# A helical minibinder against an archaeal Nudix hydrolase domain

The starting design is a 68-residue minibinder whose two helices, joined by a loop, lie against an archaeal Nudix hydrolase domain-containing protein. All structures and binding outcomes here are computed, and none is measured.

Target sequence: MPIKKCIVAGCMVIEGGRMLMVKHKKLGIWVPPGGHVEENEFPYEAAIRETKEETGIDVELIGDDNVKHTDEAAHTLPEPFVILYENVPYKTQPMHIHFDMVYVGNRIGGEIAANDESTDIRWMSKDEISIMETFPNVREVALKALERYGNL

Starting binder: NRAAYIRRQIARASQRLQEIYEEYAEGMAQGKGDPGNKDEDDDFDPDDDMWAMMMLLMLINQLIAMLQ

In silico complex, binder last:
């Protein structure tokens, strides 16, 4: 039986050694901002859009500078920090798979403005992330991103 | 220590699971969410409650596995 597959994208926004986290209204756990990639939208665009919609924060994505290319036909896009395979319940269906494009970014504007999909938004320190309520993979990936980018 | 920390996470997720279950059970006992029971001020959503309970059970199971 084919399992529904979705592409999701999100952004671990890092500023001053802290990471932006959103508390899920129903679950009460902390996650970076993110959501489903929309029709006719690229994952990196979804990461930026979802961050703005959920938190009010404008971000630029930090990419690996492994390969940089720009000409009239093509240019390099930011790479995700990690791509995760996630098997999760879905509200109206039994299970589906997320291909989760997890980006890292830094704040270039905006101010925290909660929406009705979350109960709280915080800039969390490494210590706060270490004890926040969340899925183990979310915590481990967040801590790895802070290790790489938290002192910039 | 790490084990005490994980047990705290399990306790918090279990408390939230219990809270959602109580809201679900109260809503079902009152006939909310049944076809034909329409109350504009009723924000009871049993499918969302079931989803949330499944997500929290997954979290708890993952945390328990980390203790072993």
């Amino acid at each position: 039986m084919p399992i529904k597959k979705c592409i999701v994208a999100g952004c671990m926004v890092i500023e001053g050694g802290r990471m932006l986290m959103v508390k899920h209204k129903k679950l009460g756990i902390w996650v970076p901002p993110g959501g489903h990639v929309e029709e006719n939208e690229f994952p990196y665009e979804a990461a930026i859009r979802e961050t703005k919609e959920e938190t009010g924060i404008d971000v630029e994505l930090i990419g690996d500078d492994n390969v940089k290319h720009t000409d009239e036909a093509a240019h390099t896009l930011p790479e995700p920090f990690v791509i995760l395979y996630e098997n999760v319940p879905y509200k109206t269906q039994p299970m589906h798979i997320h291909f989760d494009m997890v980006y890292v970014g830094n704040r270039i504007g905006g101010e925290i403005a909660a929406n009705d999909e979350s109960t709280d938004i915080r800039w969390m320190s490494k210590d706060e992330i270490s004890i926040m309520e969340t899925f183990p993979n979310v915590r481990e990936v967040a801590l790895k991103a802070l290790e790489r980018y938290g002192n910039l | 220590n790490r084990a005490a920390y994980i047990r705290r996470q399990i306790a918090r997720a279990s408390q939230r699971l219990q809270e959602i279950y109580e809201e679900y059970a109260e809503g079902m006992a009152q006939g909310k969410g049944d076809p034909g029971n329409k109350d504009e001020d009723d924000d009871f959503d049993p499918d969302d409650d079931m989803w949330a309970m499944m997500m929290l059970l997954m979290l708890i199971n993952q945390l328990i596995a980390m203790l072993q």

The binder's first helix meets target S130, I131, E133 and R139. Its second lays W51, M54, M55, M58 and L59 across a largely nonpolar surface that includes target L27, P89 and F135, with acidic residues near target K26 and K91. Each design is built on the best so far, called the reference, and compared with it.

## Target I131 and the lysine-bearing loops

Is it true that Y5L+D48E would leave predicted binding unaffected?

Result: No, predicted binding rises, and this design becomes the reference. In the first helix, Y5 hydrogen-bonds to target R139 and the S130 backbone, whereas L5 keeps only the packing on target I131. In the second, E48 rests against target K26 and K91, replacing the salt bridges of D48. Losing polar contacts does not explain a gain, and neither change can be credited alone.

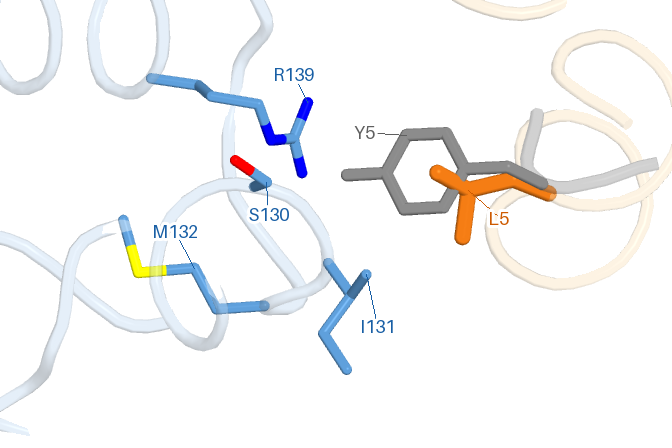
Y5L beside target S130, I131, M132 and R139, with the old side chain gray, the new one orange and target residues blue. Here and below, any dashes link polar atoms that lie close in one sampled model; a bond that most other predictions lack is treated as absent in the text.

If the A52K variant were made, would it lose its modelled grip?

Result: Yes, the modelled grip loosens sharply. Little A52, in the second helix, sits against target K26, while K52 touches both K26 and L27. Binder R16, E48 and D49 lose their contacts with K26, and although R16 and Q9 find new partners, these do not compensate. A long, positive side chain probably crowds and repels the target lysine.

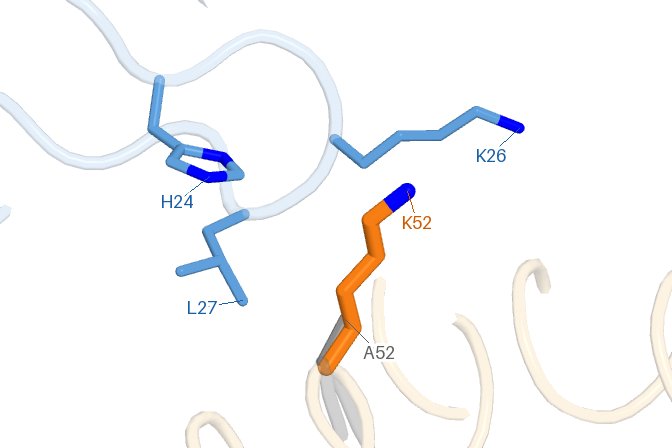
A52K with target H24, K26 and L27.

What is the likely effect of D47T?

Result: Likely no real change in predicted binding, so the reference stays. D47, early in the second helix, only grazes target K91 and T92. Threonine gives up the charge and settles against K91, apparently an even trade.

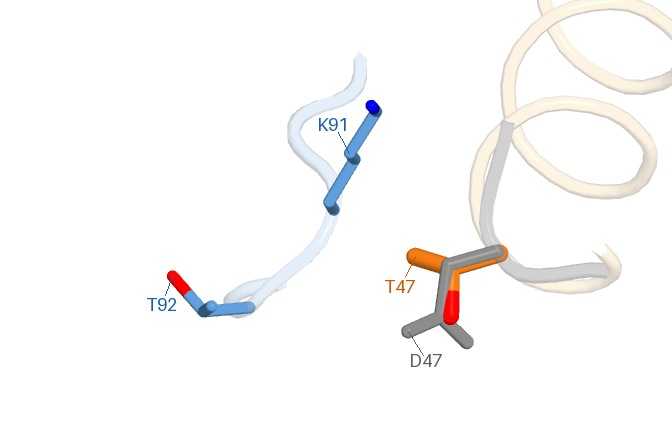
D47T near target K91 and T92.

## The surface from target S130 to P136

Is predicted binding diminished in the L5I+M58E variant?

Result: No, it is predicted to be about the same, and neither change is kept. Isoleucine covers target I131 much as leucine does. In the second helix, M58 lies on target P89 and F135, while E58 only brushes F135. That packing seems dispensable, unless I5 offsets its loss.

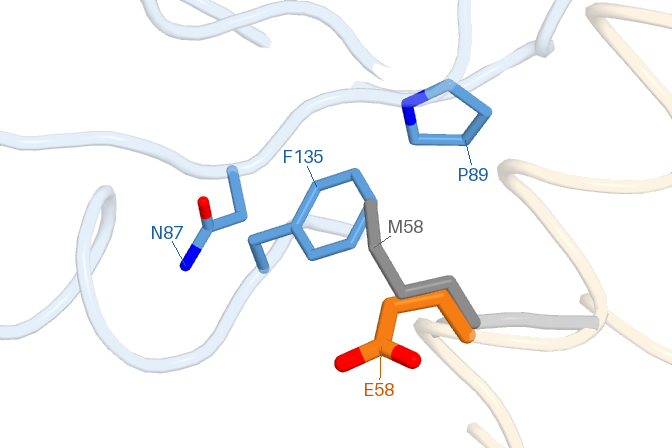
M58E with target N87, P89 and F135.

What would you expect L5N+D47E to do to binding strength, if anything?

Result: Probably nothing, by the prediction, and the reference stands. N5 stays against target I131 and hydrogen-bonds to the S130 backbone, while binder Q9 gains a bond to target R139. E47 makes no lasting contact. Position 5 appears to accept polar as well as nonpolar side chains.

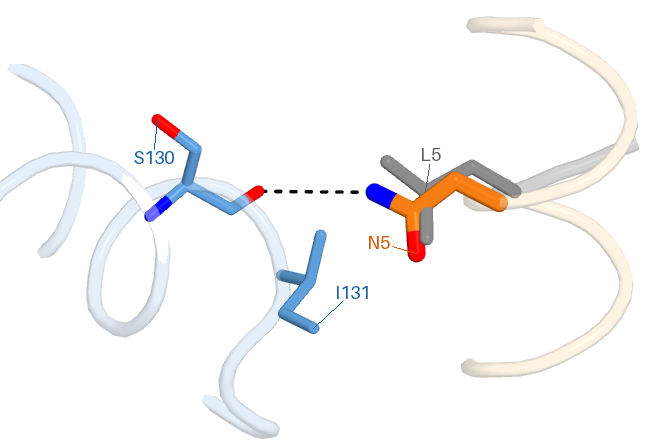
L5N beside target S130 and I131.

Is M58R+M66E a predicted upgrade over the reference?

Result: No, it is a predicted downgrade. R58 leaves target P89, stays on F135 and hydrogen-bonds to the N87 backbone. Near the end of the second helix, E66 touches target P136 as M66 does. Binder Q9 gains a bond to the target I131 backbone, but binder W51 slips off target Y90 and K91. Charges on this nonpolar face may disturb its fit, though the design with E58 tolerates one, and we cannot tell which change is responsible.

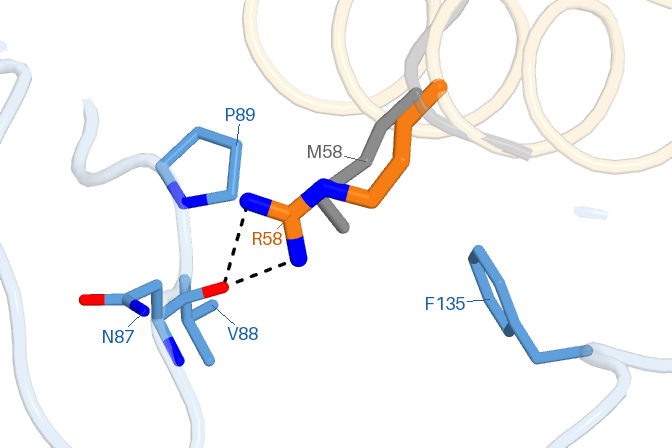
M58R with target N87, V88, P89 and F135.

## The face of the first helix

Is it true that Q9M would leave predicted binding unaffected?

Result: Yes, predicted binding is essentially unaffected, so Q9 remains. In the reference, glutamine skims target S130 through E133 and R139. Methionine leans on I131 and R139, but that closer contact brings no evident benefit.

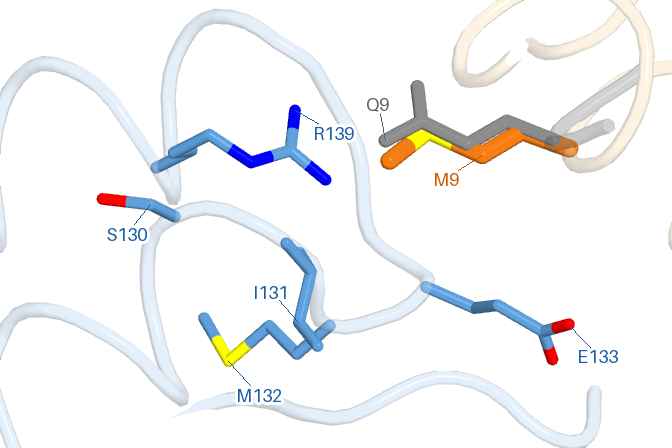
Q9M among target S130, I131, M132, E133 and R139.

If the R12F variant were made, would its modelled grip loosen?

Result: No, the modelled grip tightens, and this is the new reference. R12 lies against target E133. F12 keeps that contact and also covers target G28, while binder Q9 gains a hydrogen bond to target R139. Glycine has no side chain, so it plausibly leaves exposed backbone on which a flat ring can rest.

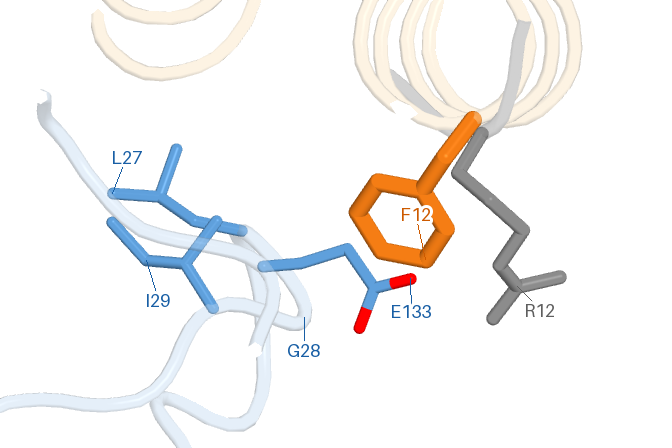
R12F with target L27, G28, I29 and E133.

What is the likely effect of Q9L?

Result: Likely no real change in computed binding, and it is not adopted. Leucine cannot make the hydrogen bond from Q9 to target R139 and rests on target E133 instead, while binder L56 reaches target L27. The new packing may balance the lost bond.

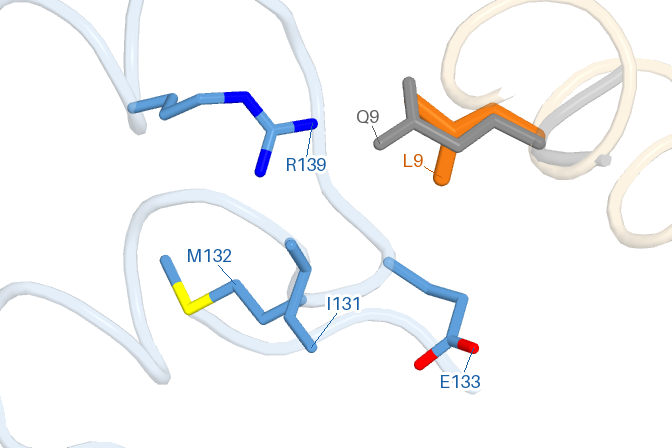
Q9L near target I131, M132, E133 and R139.

Is predicted binding diminished in the R16W variant?

Result: Yes, predicted binding is greatly diminished. R16 hydrogen-bonds to the backbone of target K26 and lies along L27. With tryptophan, the model cannot place the binder reliably, so there are no new contacts to read. A rigid, bulky ring may be unable to follow a slender arginine up to this loop.

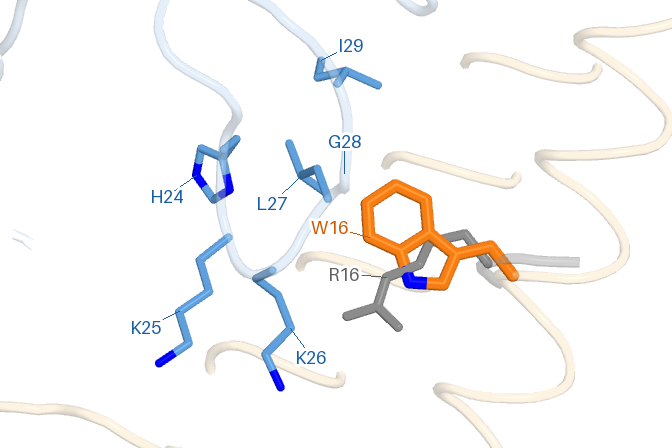
R16W, laid onto the earlier design's pose, beside target H24 through I29.

## The second helix and the connecting loop

What would you expect L63Y to do to binding strength?

Result: Probably strengthen it, according to the model, so it joins the reference. L63, late in the second helix, hardly reaches target P136. Tyrosine packs against that proline and hydrogen-bonds to target R139 and the T134 backbone. Binder Q9 also gains bonds to the backbone of target M132 and T134. A ring tipped with a hydroxyl seems well suited to a spot where nonpolar surface borders polar groups.

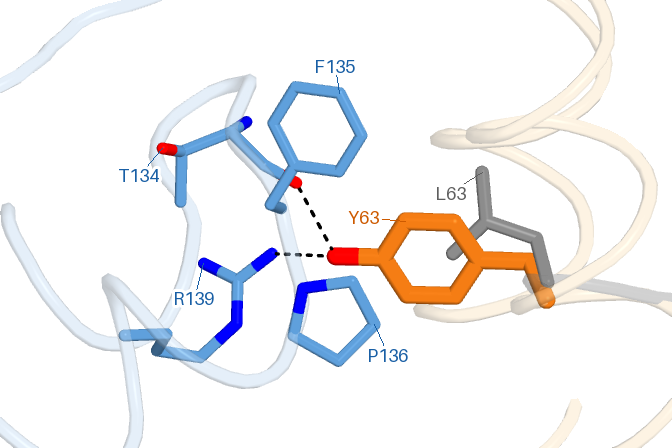
L63Y with target T134, F135, P136 and R139.

Is G33P a predicted upgrade over the reference?

Result: No, it is a sideways move in predicted binding and is set aside. Position 33 is in the binder's loop, where neither residue holds on to the target. Proline restricts the backbone, but any stiffening goes unrewarded.

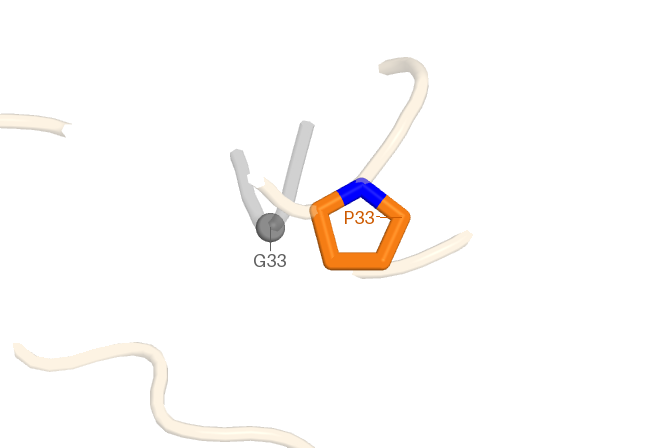
G33P, with no target residue close enough to be drawn.

Is it true that D49L would leave predicted binding unaffected?

Result: Yes, the prediction is essentially unchanged, and D49 stays. In the second helix, the aspartate forms a salt bridge with target K26, whereas leucine packs against it. Lysine offers a hydrocarbon stem as well as a charged tip, which may explain why either partner serves.

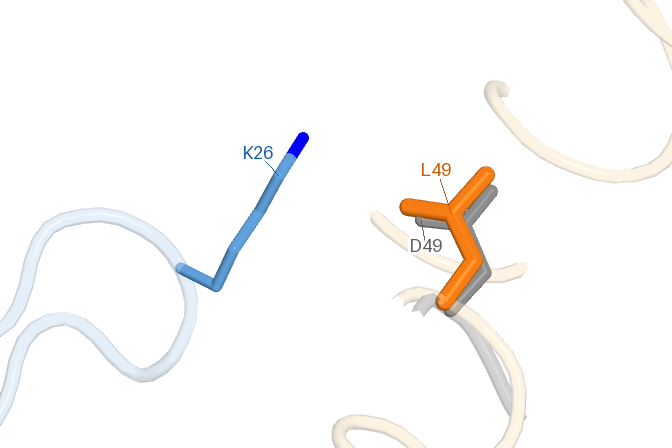
D49L beside target K26.

If the D39G+E40P variant were made, would it lose its modelled grip?

Result: No, the modelled grip stays about the same, and the pair is not carried forward. Both changes remove negative charges from the binder's loop, at positions with no persistent target contact before or after.

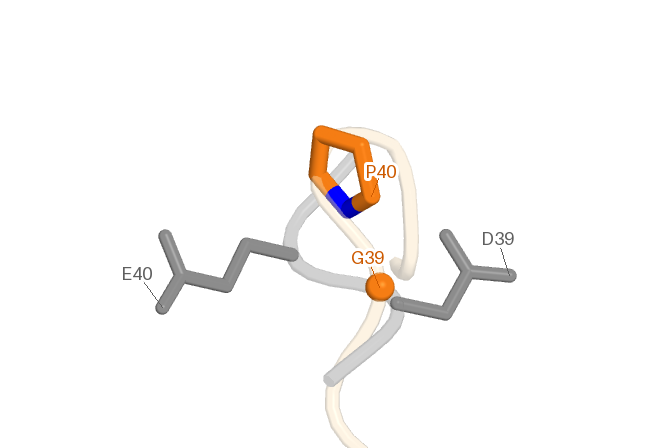
D39G+E40P, with no target residue near enough to be shown.

What is the likely effect of E40P alone?

Result: Likely no real change in predicted binding, so the reference holds. Neither glutamate nor proline engages the target. Comparison with the previous design suggests that D39G does little either.

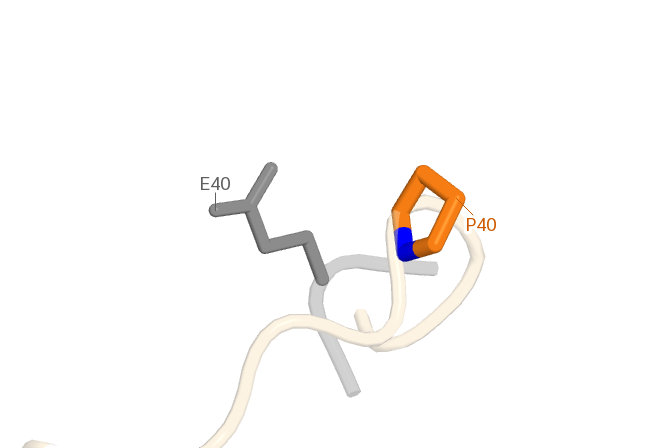
E40P, with no target residue within drawing range.

## The contacts at target G28 and P89

Is predicted binding diminished in the F12R+W51Q variant?

Result: Yes, predicted binding is diminished, and the pair is dropped. R12 forms a salt bridge with target E133 but leaves G28 uncovered. W51 nestles among target H24, L27, P89, Y90 and K91. Glutamine keeps its hydrogen bond to the P89 backbone, adds one to the K91 backbone and still touches Y90, but gives up the remaining packing. Binder D47 gains contact with K91. New polar contacts seem not to replace the aromatic rings, although F12R undoes an earlier gain, so the separate cost of W51Q is unknown.

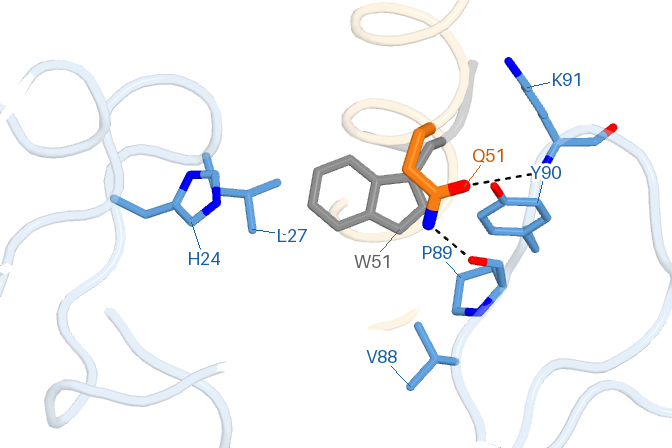
W51Q with target H24, L27, V88, P89, Y90 and K91.

## The whole interface

The best design carries Y5L+R12F+D48E+L63Y. It is predicted to bind far better than the start, and its interface is modelled with confidence.

Final binder: NRAALIRRQIAFASQRLQEIYEEYAEGMAQGKGDPGNKDEDDDFDPDEDMWAMMMLLMLINQYIAMLQ

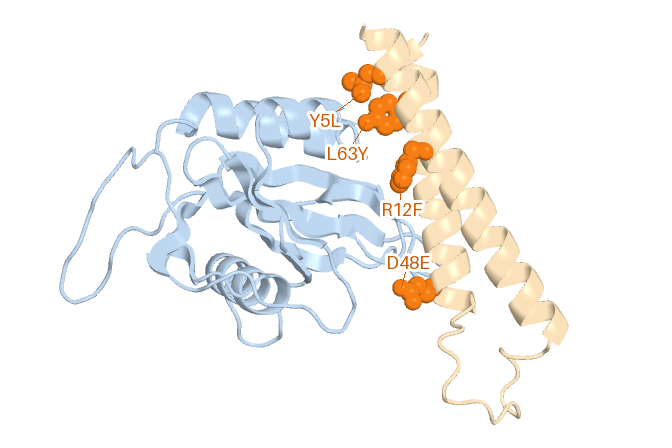
The final complex, with the target pale blue, the binder pale orange and the side chains that differ from the start as orange spheres.

The predictions favor a nonpolar face on the second helix, with W51, M54, M55 and L59 over target L27, P89 and F135, though none of these four is tested alone. The clearest gains come from aromatic side chains: phenylalanine at binder position 12 over target G28, and tyrosine at 63, which packs on target P136 and hydrogen-bonds to T134 and R139.

At target K26, the models favor a small residue at binder position 52 and arginine at 16 to reach the backbone. Acidic E23, D45, E48 and D49 of the binder surround target K26 and K91, although leucine also serves at 49. Binder positions 5, 9 and 47 accept varied side chains, and the loop changes make little difference. The predictions argue most strongly against lysine at 52 and tryptophan at 16, and also against charging 58 and 66 together or giving up both rings at 12 and 51.